The target is the Tse2 ADP-ribosyltransferase toxin domain-containing protein, from bacteria.

Target sequence: MPRLFRAMKEGEGGLPEEGESARTLGIRPGIDVPVNTPEELFRPGQGGLSVSPDDPLNFPMFRRPPEYQGVGKDQVWTITAAELEPDLAYRPDPTSARHGFIEPARPMTLADYQRALARTRGLWRKATPAAAKRRDSNDA

Starting binder sequence: GYSEAEKEKIRENAEELKEILEEKLPNASPEAIEEYKKEAEAVYKNQMGGVEIDKSGYSLAELKTFIADFIEYLEDLLQ

The predicted pose of the binder on its target:
Amino acid sequence: MPRLFRAMKEGEGGLPEEGESARTLGIRPGIDVPVNTPEELFRPGQGGLSVSPDDPLNFPMFRRPPEYQGVGKDQVWTITAAELEPDLAYRPDPTSARHGFIEPARPMTLADYQRALARTRGLWRKATPAAAKRRDSNDA
Amino acid sequence: GYSEAEKEKIRENAEELKEILEEKLPNASPEAIEEYKKEAEAVYKNQMGGVEIDKSGYSLAELKTFIADFIEYLEDLLQ
Repeated sequence: MPRLFRAMKEGEGGLPEEGESARTLGIRPGIDVPVNTPEELFRPGQGGLSVSPDDPLNFPMFRRPPEYQGVGKDQVWTITAAELEPDLAYRPDPTSARHGFIEPARPMTLADYQRALARTRGLWRKATPAAAKRRDSNDA
Repeated sequence: GYSEAEKEKIRENAEELKEILEEKLPNASPEAIEEYKKEAEAVYKNQMGGVEIDKSGYSLAELKTFIADFIEYLEDLLQ
């Protein structure tokens, strides 16, 4: 079960902010997914919320903060693929080992999918890199 | 802080990416999509000081999301 990572703005209660933007928990209709209206059916295999598996360094530099060697300003959050069940699932991007989607586990309306994403809000945890001190710098 | 010259370049890059996302990619043939991917990668490289994207391929979904994300990033720099 891979760990999934996404840089998102911190909102109320120390949890990811919900929204339809690059920096929030939610998708942009017609951009992240091919469906445009809340009533349209959205199906597995049609994209979803972009995440990076296994390592936050899989993000492009502009999406990750300085503690992950990037230039972004948002906190990195993590969730496991198992925690998405039963309404959501992780789908790897077949053309990129650095990318994948949180998608609907079955056909549902776009509105229901966005609500399913919102229900995960309390499951995301803040990710930080392990503190790194070079052993040789401490020997001096 | 960015200089006015730097902000103007950021705006130009964001506008070029918006054109790709909103005007060029819709209904594009597979060959055209590959060409527009290269154009978007060139804008990214130009903006990021020559830093290249370290993978050679994007799915169409990843490409659209990447472009939209990068536009938002550039617009945030202008705020």

All structures and mutation effects described here are inferred from computer predictions, not measured.

## Round 1

With T65I, is the binder predicted to become less sticky toward the target?

Result: No, it is predicted to become stickier, and T65I is kept. On the binder's third helix, T65 hydrogen-bonds to target D32. Isoleucine gives up that bond and brushes target R28, I31, D32, S50 and F101. This partly nonpolar pocket seems to suit a hydrocarbon side chain better than a hydroxyl.

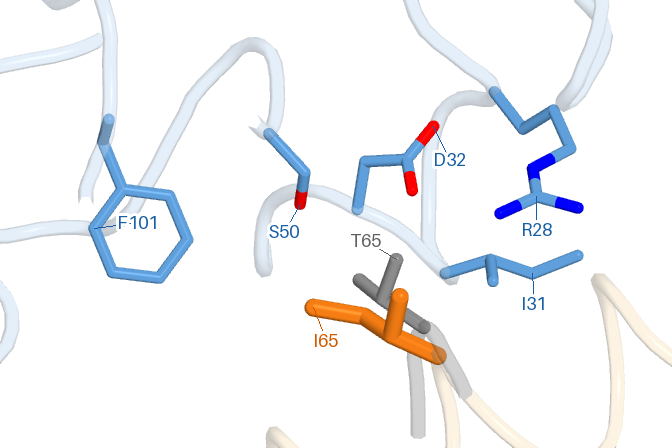
T65I beside target R28, I31, D32, S50 and F101, with the old side chain gray, the new one orange and target residues blue. Here and below, any dashes link polar atoms that lie close in one sampled model; the text follows the consensus of the predictions, so the two can differ.

## Round 2

Does F66P/F70V/E72S make the modelled association less stable?

Result: Yes, much less stable, and no reliable bound arrangement emerges. In the running best, binder F66 and F70 rest against target F62, while binder E72 forms a salt bridge with target R28. The mutations remove both rings and the charge, and proline may also disrupt the third helix.

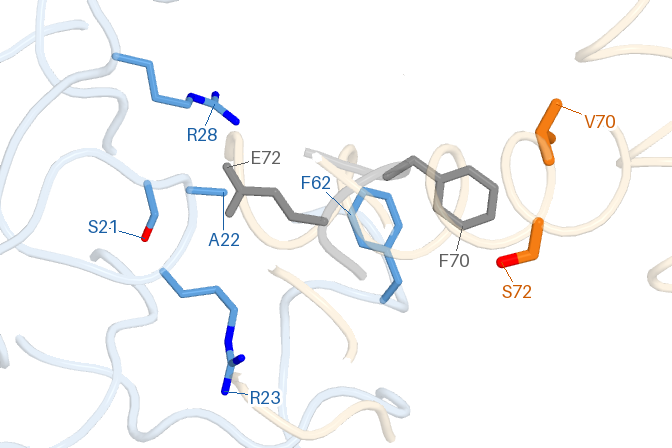
E72S and F70V, overlaid on the earlier design's pose, with target S21, A22, R23, R28 and F62.

## Round 3

True or false: K64R/F66M/E72D is predicted to outperform the running best in binding the target.

Result: False, it is predicted to underperform by a wide margin. Methionine only grazes target F62, where binder F66 lies against both P60 and F62. The shorter D72 still pairs with target R28 but loses target S21 and A22. Binder R64 finds no lasting partner. The thinner contact along the third helix probably matters, though no mutation is isolated.

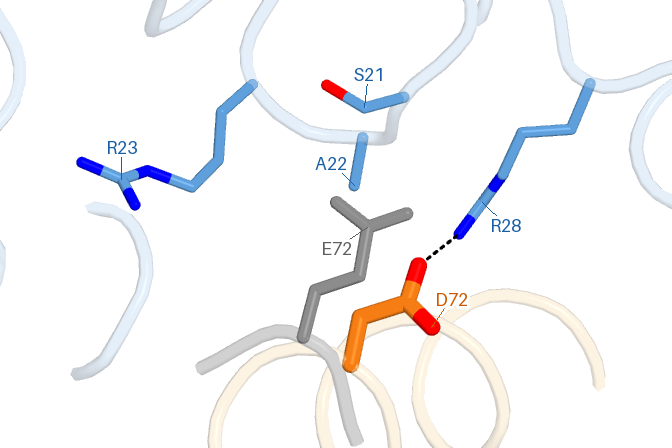
E72D with target S21, A22, R23 and R28.

## Round 4

In which direction is Y36A/K55L/K64R predicted to shift affinity?

Result: Sharply upward, and all three mutations are carried forward. Binder K64 only skims target G30 and I31, whereas arginine hydrogen-bonds to the I31 backbone. Positions 36 and 55 have no steady target contact before or after. Elsewhere, binder Y44 gains a hydrogen bond to the target M61 backbone, I53 meets target P60, and S59 bonds to target D93. The binder may be better seated overall, but no single mutation can take the credit.

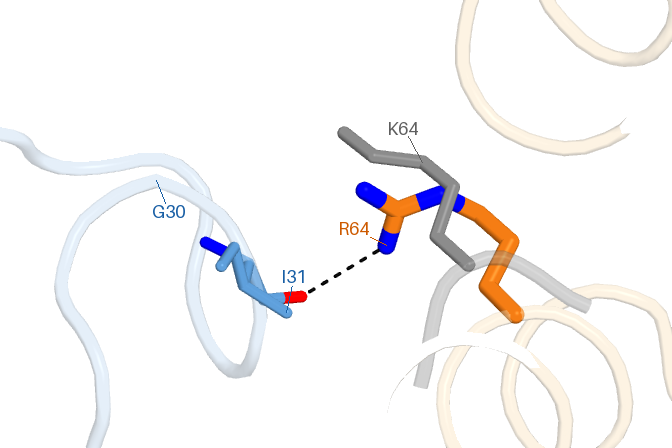
K64R with target G30 and I31.

## Round 5

Is the E16A/E34A/L74I variant expected to be less sticky toward the target?

Result: No, it is predicted to be about equally sticky, so the running best stays. The three positions, one on each binder helix, make no steady target contact in either form, which fits the lack of effect.

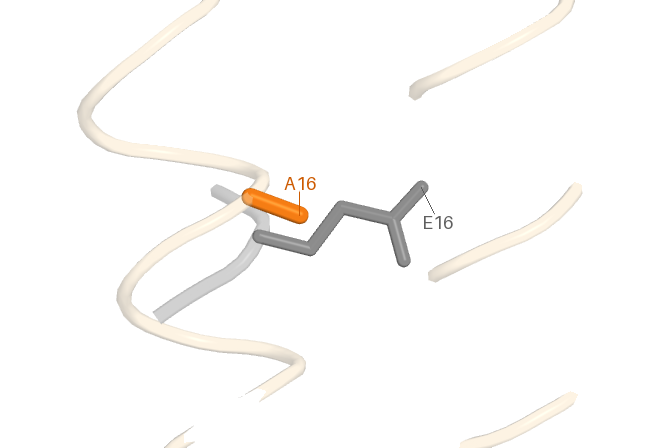
E16A, with no target residue close enough to draw.

## Round 6

Does E16A alone make the predicted association less stable?

Result: No, modelled stability is about the same, and the mutation is not kept. Neither glutamate nor alanine at this first-helix position engages the target, so the charge appears dispensable.

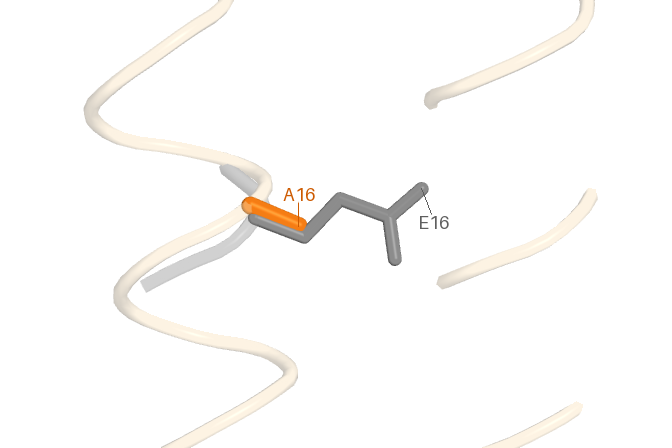
E16A, with no target residue in drawing range.

## Round 7

True or false: E62L/D69E/F70L would beat the running best in predicted binding.

Result: False, it is predicted to fall far behind. Leucine at binder position 62 still touches target H99 but cannot keep the glutamate's hydrogen bond to target S96. Binder D69 forms salt bridges with target R28 and R63, while the longer E69 keeps only the latter. Binder L70 still meets target F62. The lost polar links are a plausible cause, and they suggest that reach matters as well as charge.

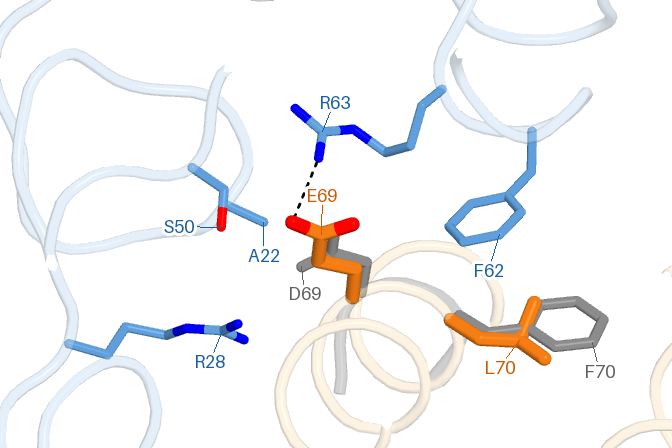
D69E and F70L with target A22, R28, S50, F62 and R63.

## Round 8

Predict the direction in which Y44I/I53T/R64Y shifts affinity.

Result: Downward; affinity likely drops steeply. Binder Y44, on the second helix, touches target F62 and hydrogen-bonds to the M61 backbone, and isoleucine does neither. In the binder's loop, the smaller, polar T53 lets go of target P60. Binder Y64 leans on target I31 without arginine's hydrogen bond. A weaker hold on target P60, M61 and F62 may explain much of the drop.

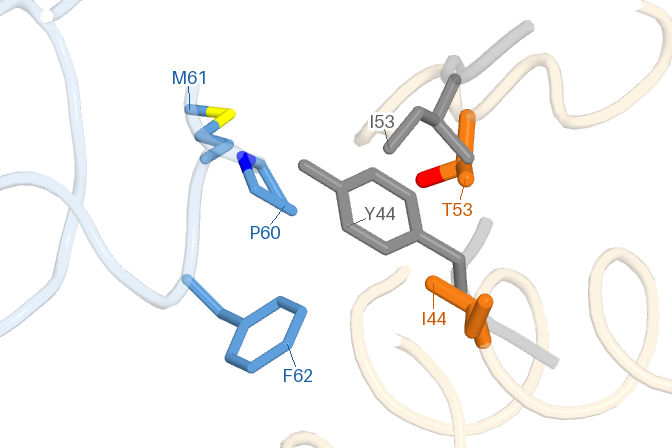
Y44I and I53T with target P60, M61 and F62.

## Round 9

With S59L/E62S/A68P, does the modelled binder become less sticky?

Result: Yes, it is predicted to be far less sticky, with no dependable placement on the target. In the running best, binder S59 hydrogen-bonds to target D93, and binder E62 to target S96. Leucine cannot make the first bond, and serine may be too short for the second. Proline at 68 could also bend the third helix.

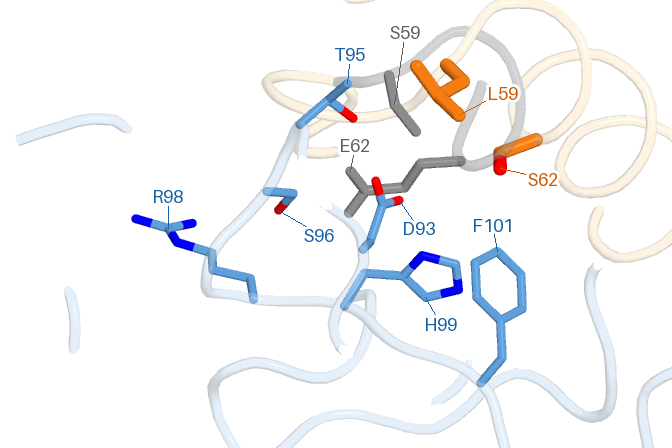
E62S and S59L with target D93, T95, S96, R98, H99 and F101.

## Round 10

Is Y73M predicted to make the binder–target association less stable?

Result: Yes, the modelled association becomes less stable. Both side chains touch target F62, but a flexible methionine may support that ring less well than tyrosine does. Binder Y44 and V51 also lose their links to target M61, and new contacts from binder E62 to target S96 and R98 apparently do not compensate.

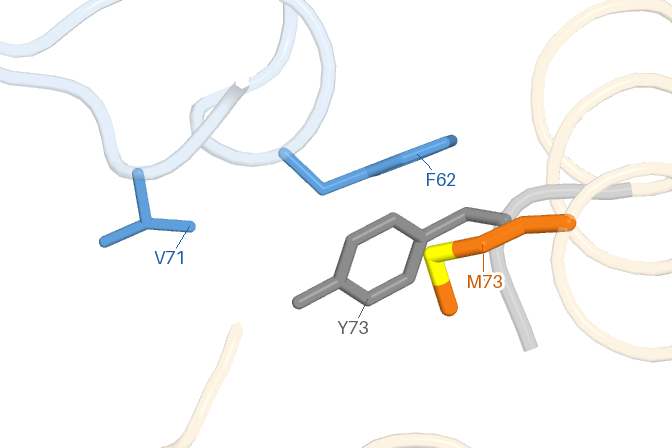
Y73M with target F62 and V71.

## Round 11

True or false: A68L is expected to outperform the running best in binding.

Result: False, it is expected to underperform. Binder A68 lightly touches target R28 and I31, and leucine sits more fully against I31. Other contacts appear too, so the contacts do not explain the decline. The extra bulk may disturb how the third helix sits.

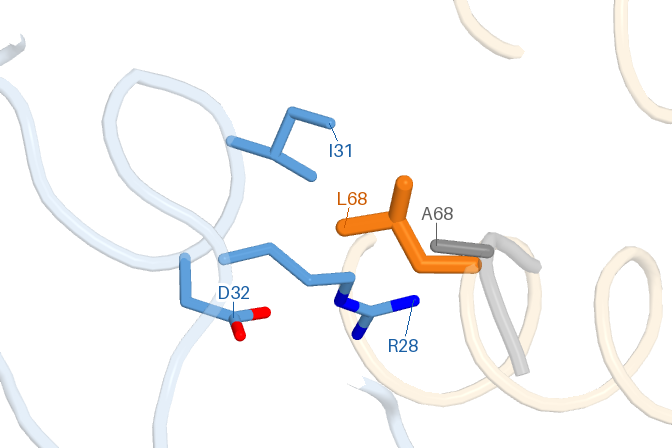
A68L with target R28, I31 and D32.

## Round 12

Which way is affinity predicted to move with E19A/E34A/L63F?

Result: Upward, and this variant becomes the running best. None of these positions contacts the target steadily, before or after. However, binder Y44 now reaches target P60, and binder M48 settles against target M61. The effect seems indirect, perhaps through the binder's own packing, and cannot be assigned to one mutation.

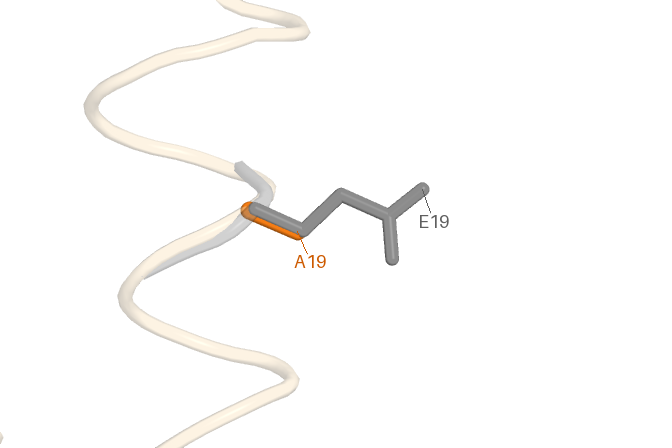
E19A, with no target residue near enough to show.

## Round 13

Does A68I leave the binder less sticky in the prediction?

Result: Yes, it is predicted to be much less sticky. Like alanine, isoleucine only skims target R28 and I31. Despite some new contacts with target F62 and V71, binder S59 loses its bond to target D93, and binder D69 and E72 slip off target A22 and S21, respectively. Together with A68L, this suggests that position 68 needs to stay small.

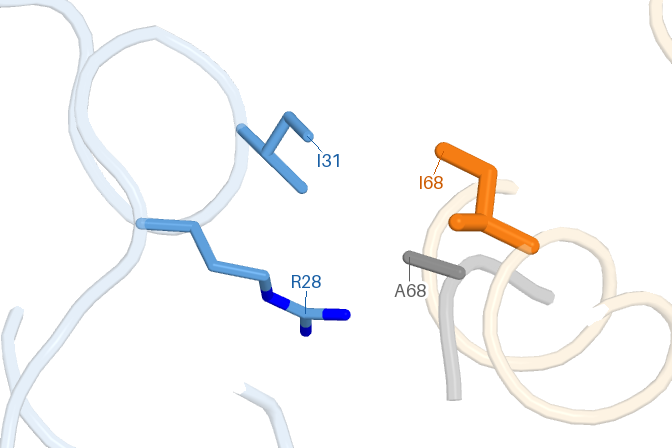
A68I with target R28 and I31.

## Round 14

Does I33V/R64K/Y73F make the computed association less stable?

Result: Yes, it is predicted to be less stable. Binder position 33 stays clear of the target, and K64 loses arginine's now faint contact with target G30 and I31. Binder F73 keeps target F62 and adds V71. These modest differences offer no clear explanation.

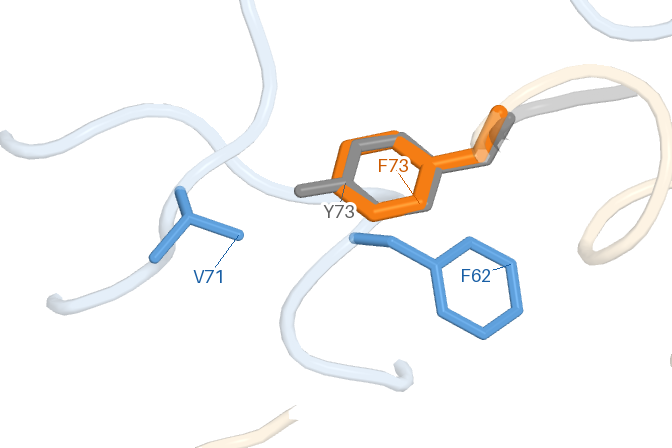
Y73F with target F62 and V71.

## Round 15

True or false: Y44E/I53M/D69S is predicted to bind better than the running best.

Result: False, it is predicted to bind far less well. Glutamate at binder position 44 loses all of tyrosine's contacts with target P60, M61 and F62, a nonpolar patch ill suited to a charge. Neutral S69 cannot form salt bridges with target R28 and R63. Binder M53 still reaches target P60, making the other two mutations the likelier causes.

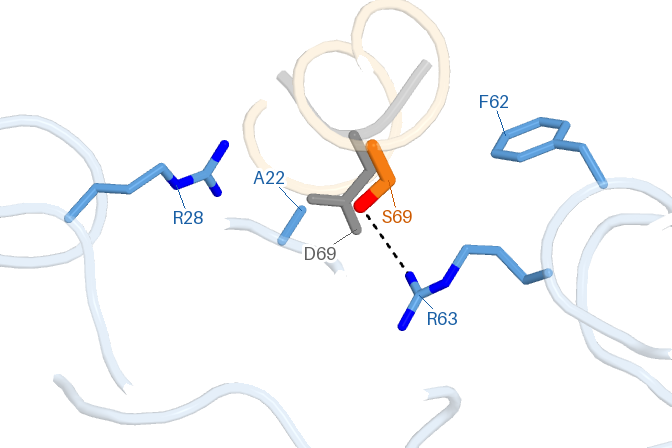
D69S with target A22, R28, F62 and R63.

## Round 16

Predict how E72D alone shifts affinity for the target.

Result: Downward; affinity likely drops. Aspartate at binder position 72 keeps the salt bridge with target R28 and still touches A22. It loses the hydrogen bond to the target A22 backbone and the contact with S21. Because the charge is unchanged, glutamate's extra length appears to be what counts.

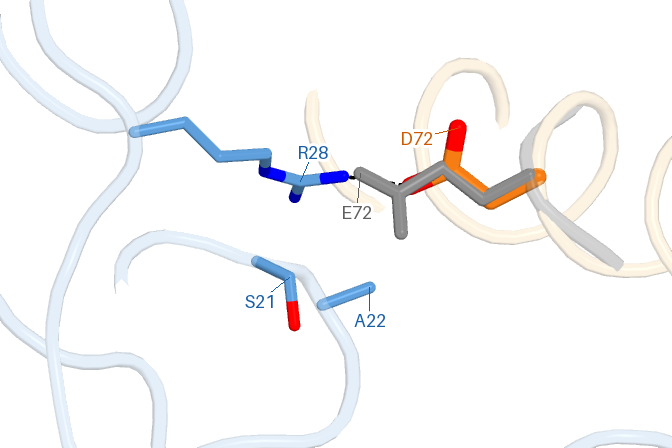
E72D with target S21, A22 and R28.

## Round 17

With R64L, is the binder expected to become less sticky?

Result: No, it is predicted to be about equally sticky, and the running best stays. Binder R64 only grazes target G30 and I31, and leucine makes no lasting contact. Arginine thus seems dispensable here, a reason not to credit it alone for round 4.

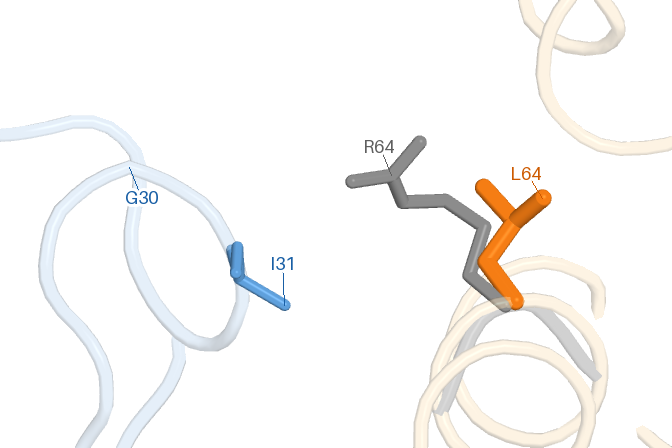
R64L with target G30 and I31.

## Round 18

Is the association predicted to be less stable with E62R/F66L/F70D?

Result: Yes, far less stable, and the bound arrangement becomes uncertain. Binder E62 lies against target R98 and H99, so arginine there could bring positive charges together. The other mutations remove the binder rings that flank target F62, replacing one with an acid. Any of these could contribute.

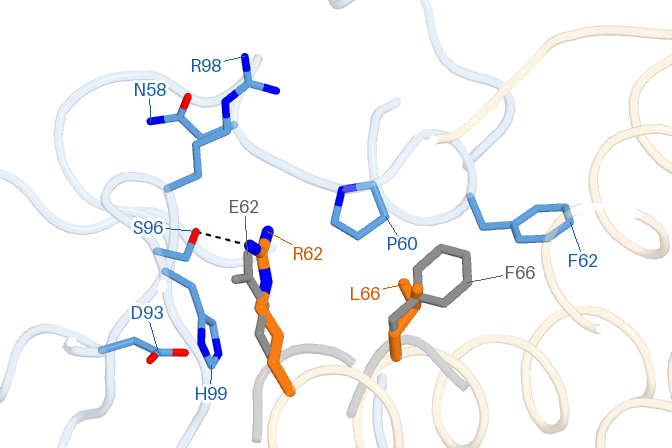
E62R and F66L with target N58, P60, F62, D93, S96, R98 and H99.

## Round 19

True or false: M48F/E62D/F70Y would outperform the running best in modelled binding.

Result: False, it is predicted to underperform badly. Binder F48 extends its contact from target M61 to F62 and V71, and Y70 still meets target F62. The shorter binder D62 hydrogen-bonds to target H99 instead of S96 and loses R98, while binder S59 leaves target T95. Those losses, or crowding around target F62, may be responsible.

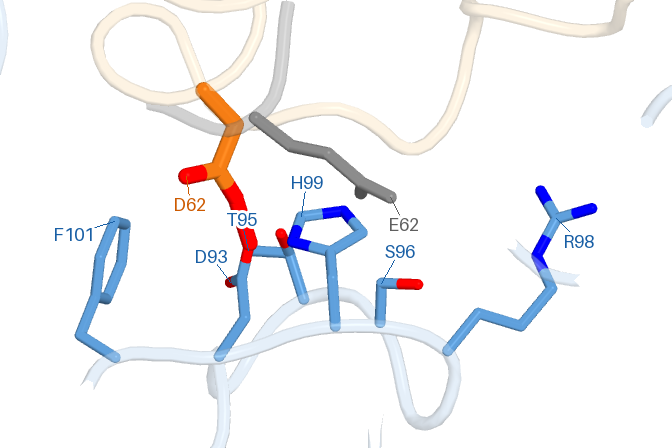
E62D with target D93, T95, S96, R98, H99 and F101.

## What the target wants

The best design overall comes from round 12 and carries E19A/E34A/Y36A/K55L/L63F/K64R/T65I. It is predicted to bind far better than the starting binder, with a confidently modelled interface.

Final binder sequence: GYSEAEKEKIRENAEELKAILEEKLPNASPEAIAEAKKEAEAVYKNQMGGVEIDLSGYSLAEFRIFIADFIEYLEDLLQ

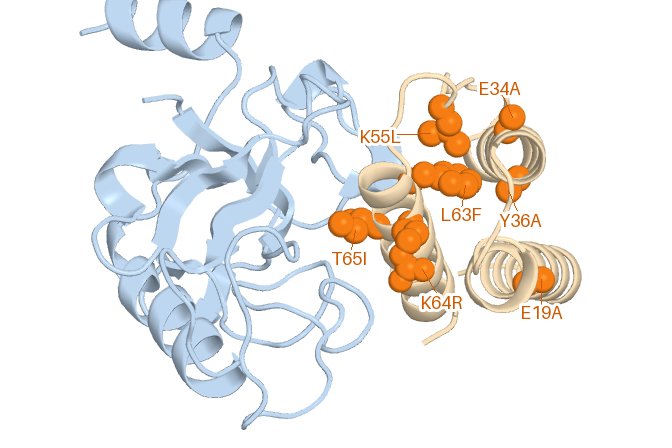
The final complex, with the target pale blue, the binder pale orange and side chains that differ from the start as orange spheres.

The predictions favor a nonpolar, largely aromatic cradle for target P60, M61 and F62, built from binder Y44, M48, V51, I53, F66, F70 and Y73. They also favor isoleucine over threonine at binder position 65, against target S50 and F101.

Beside this cradle, they favor acids of the right length. Binder D69 pairs with target R28 and R63, E72 reaches target R28 and the A22 backbone, and the untested D76 pairs with target R23 and K73. Binder S59 and E62 supply hydrogen bonds to target D93 and S96, although their mutations are only tried alongside others.

The predictions argue against enlarging binder A68, shortening E72 or replacing Y73 with methionine. Variants that remove the rings at 44, 66 or 70, or put proline in the third helix, also fare poorly, always with other mutations present. Binder positions 16 and 64 tolerate some change, and residues outside the interface can still influence the predicted fit.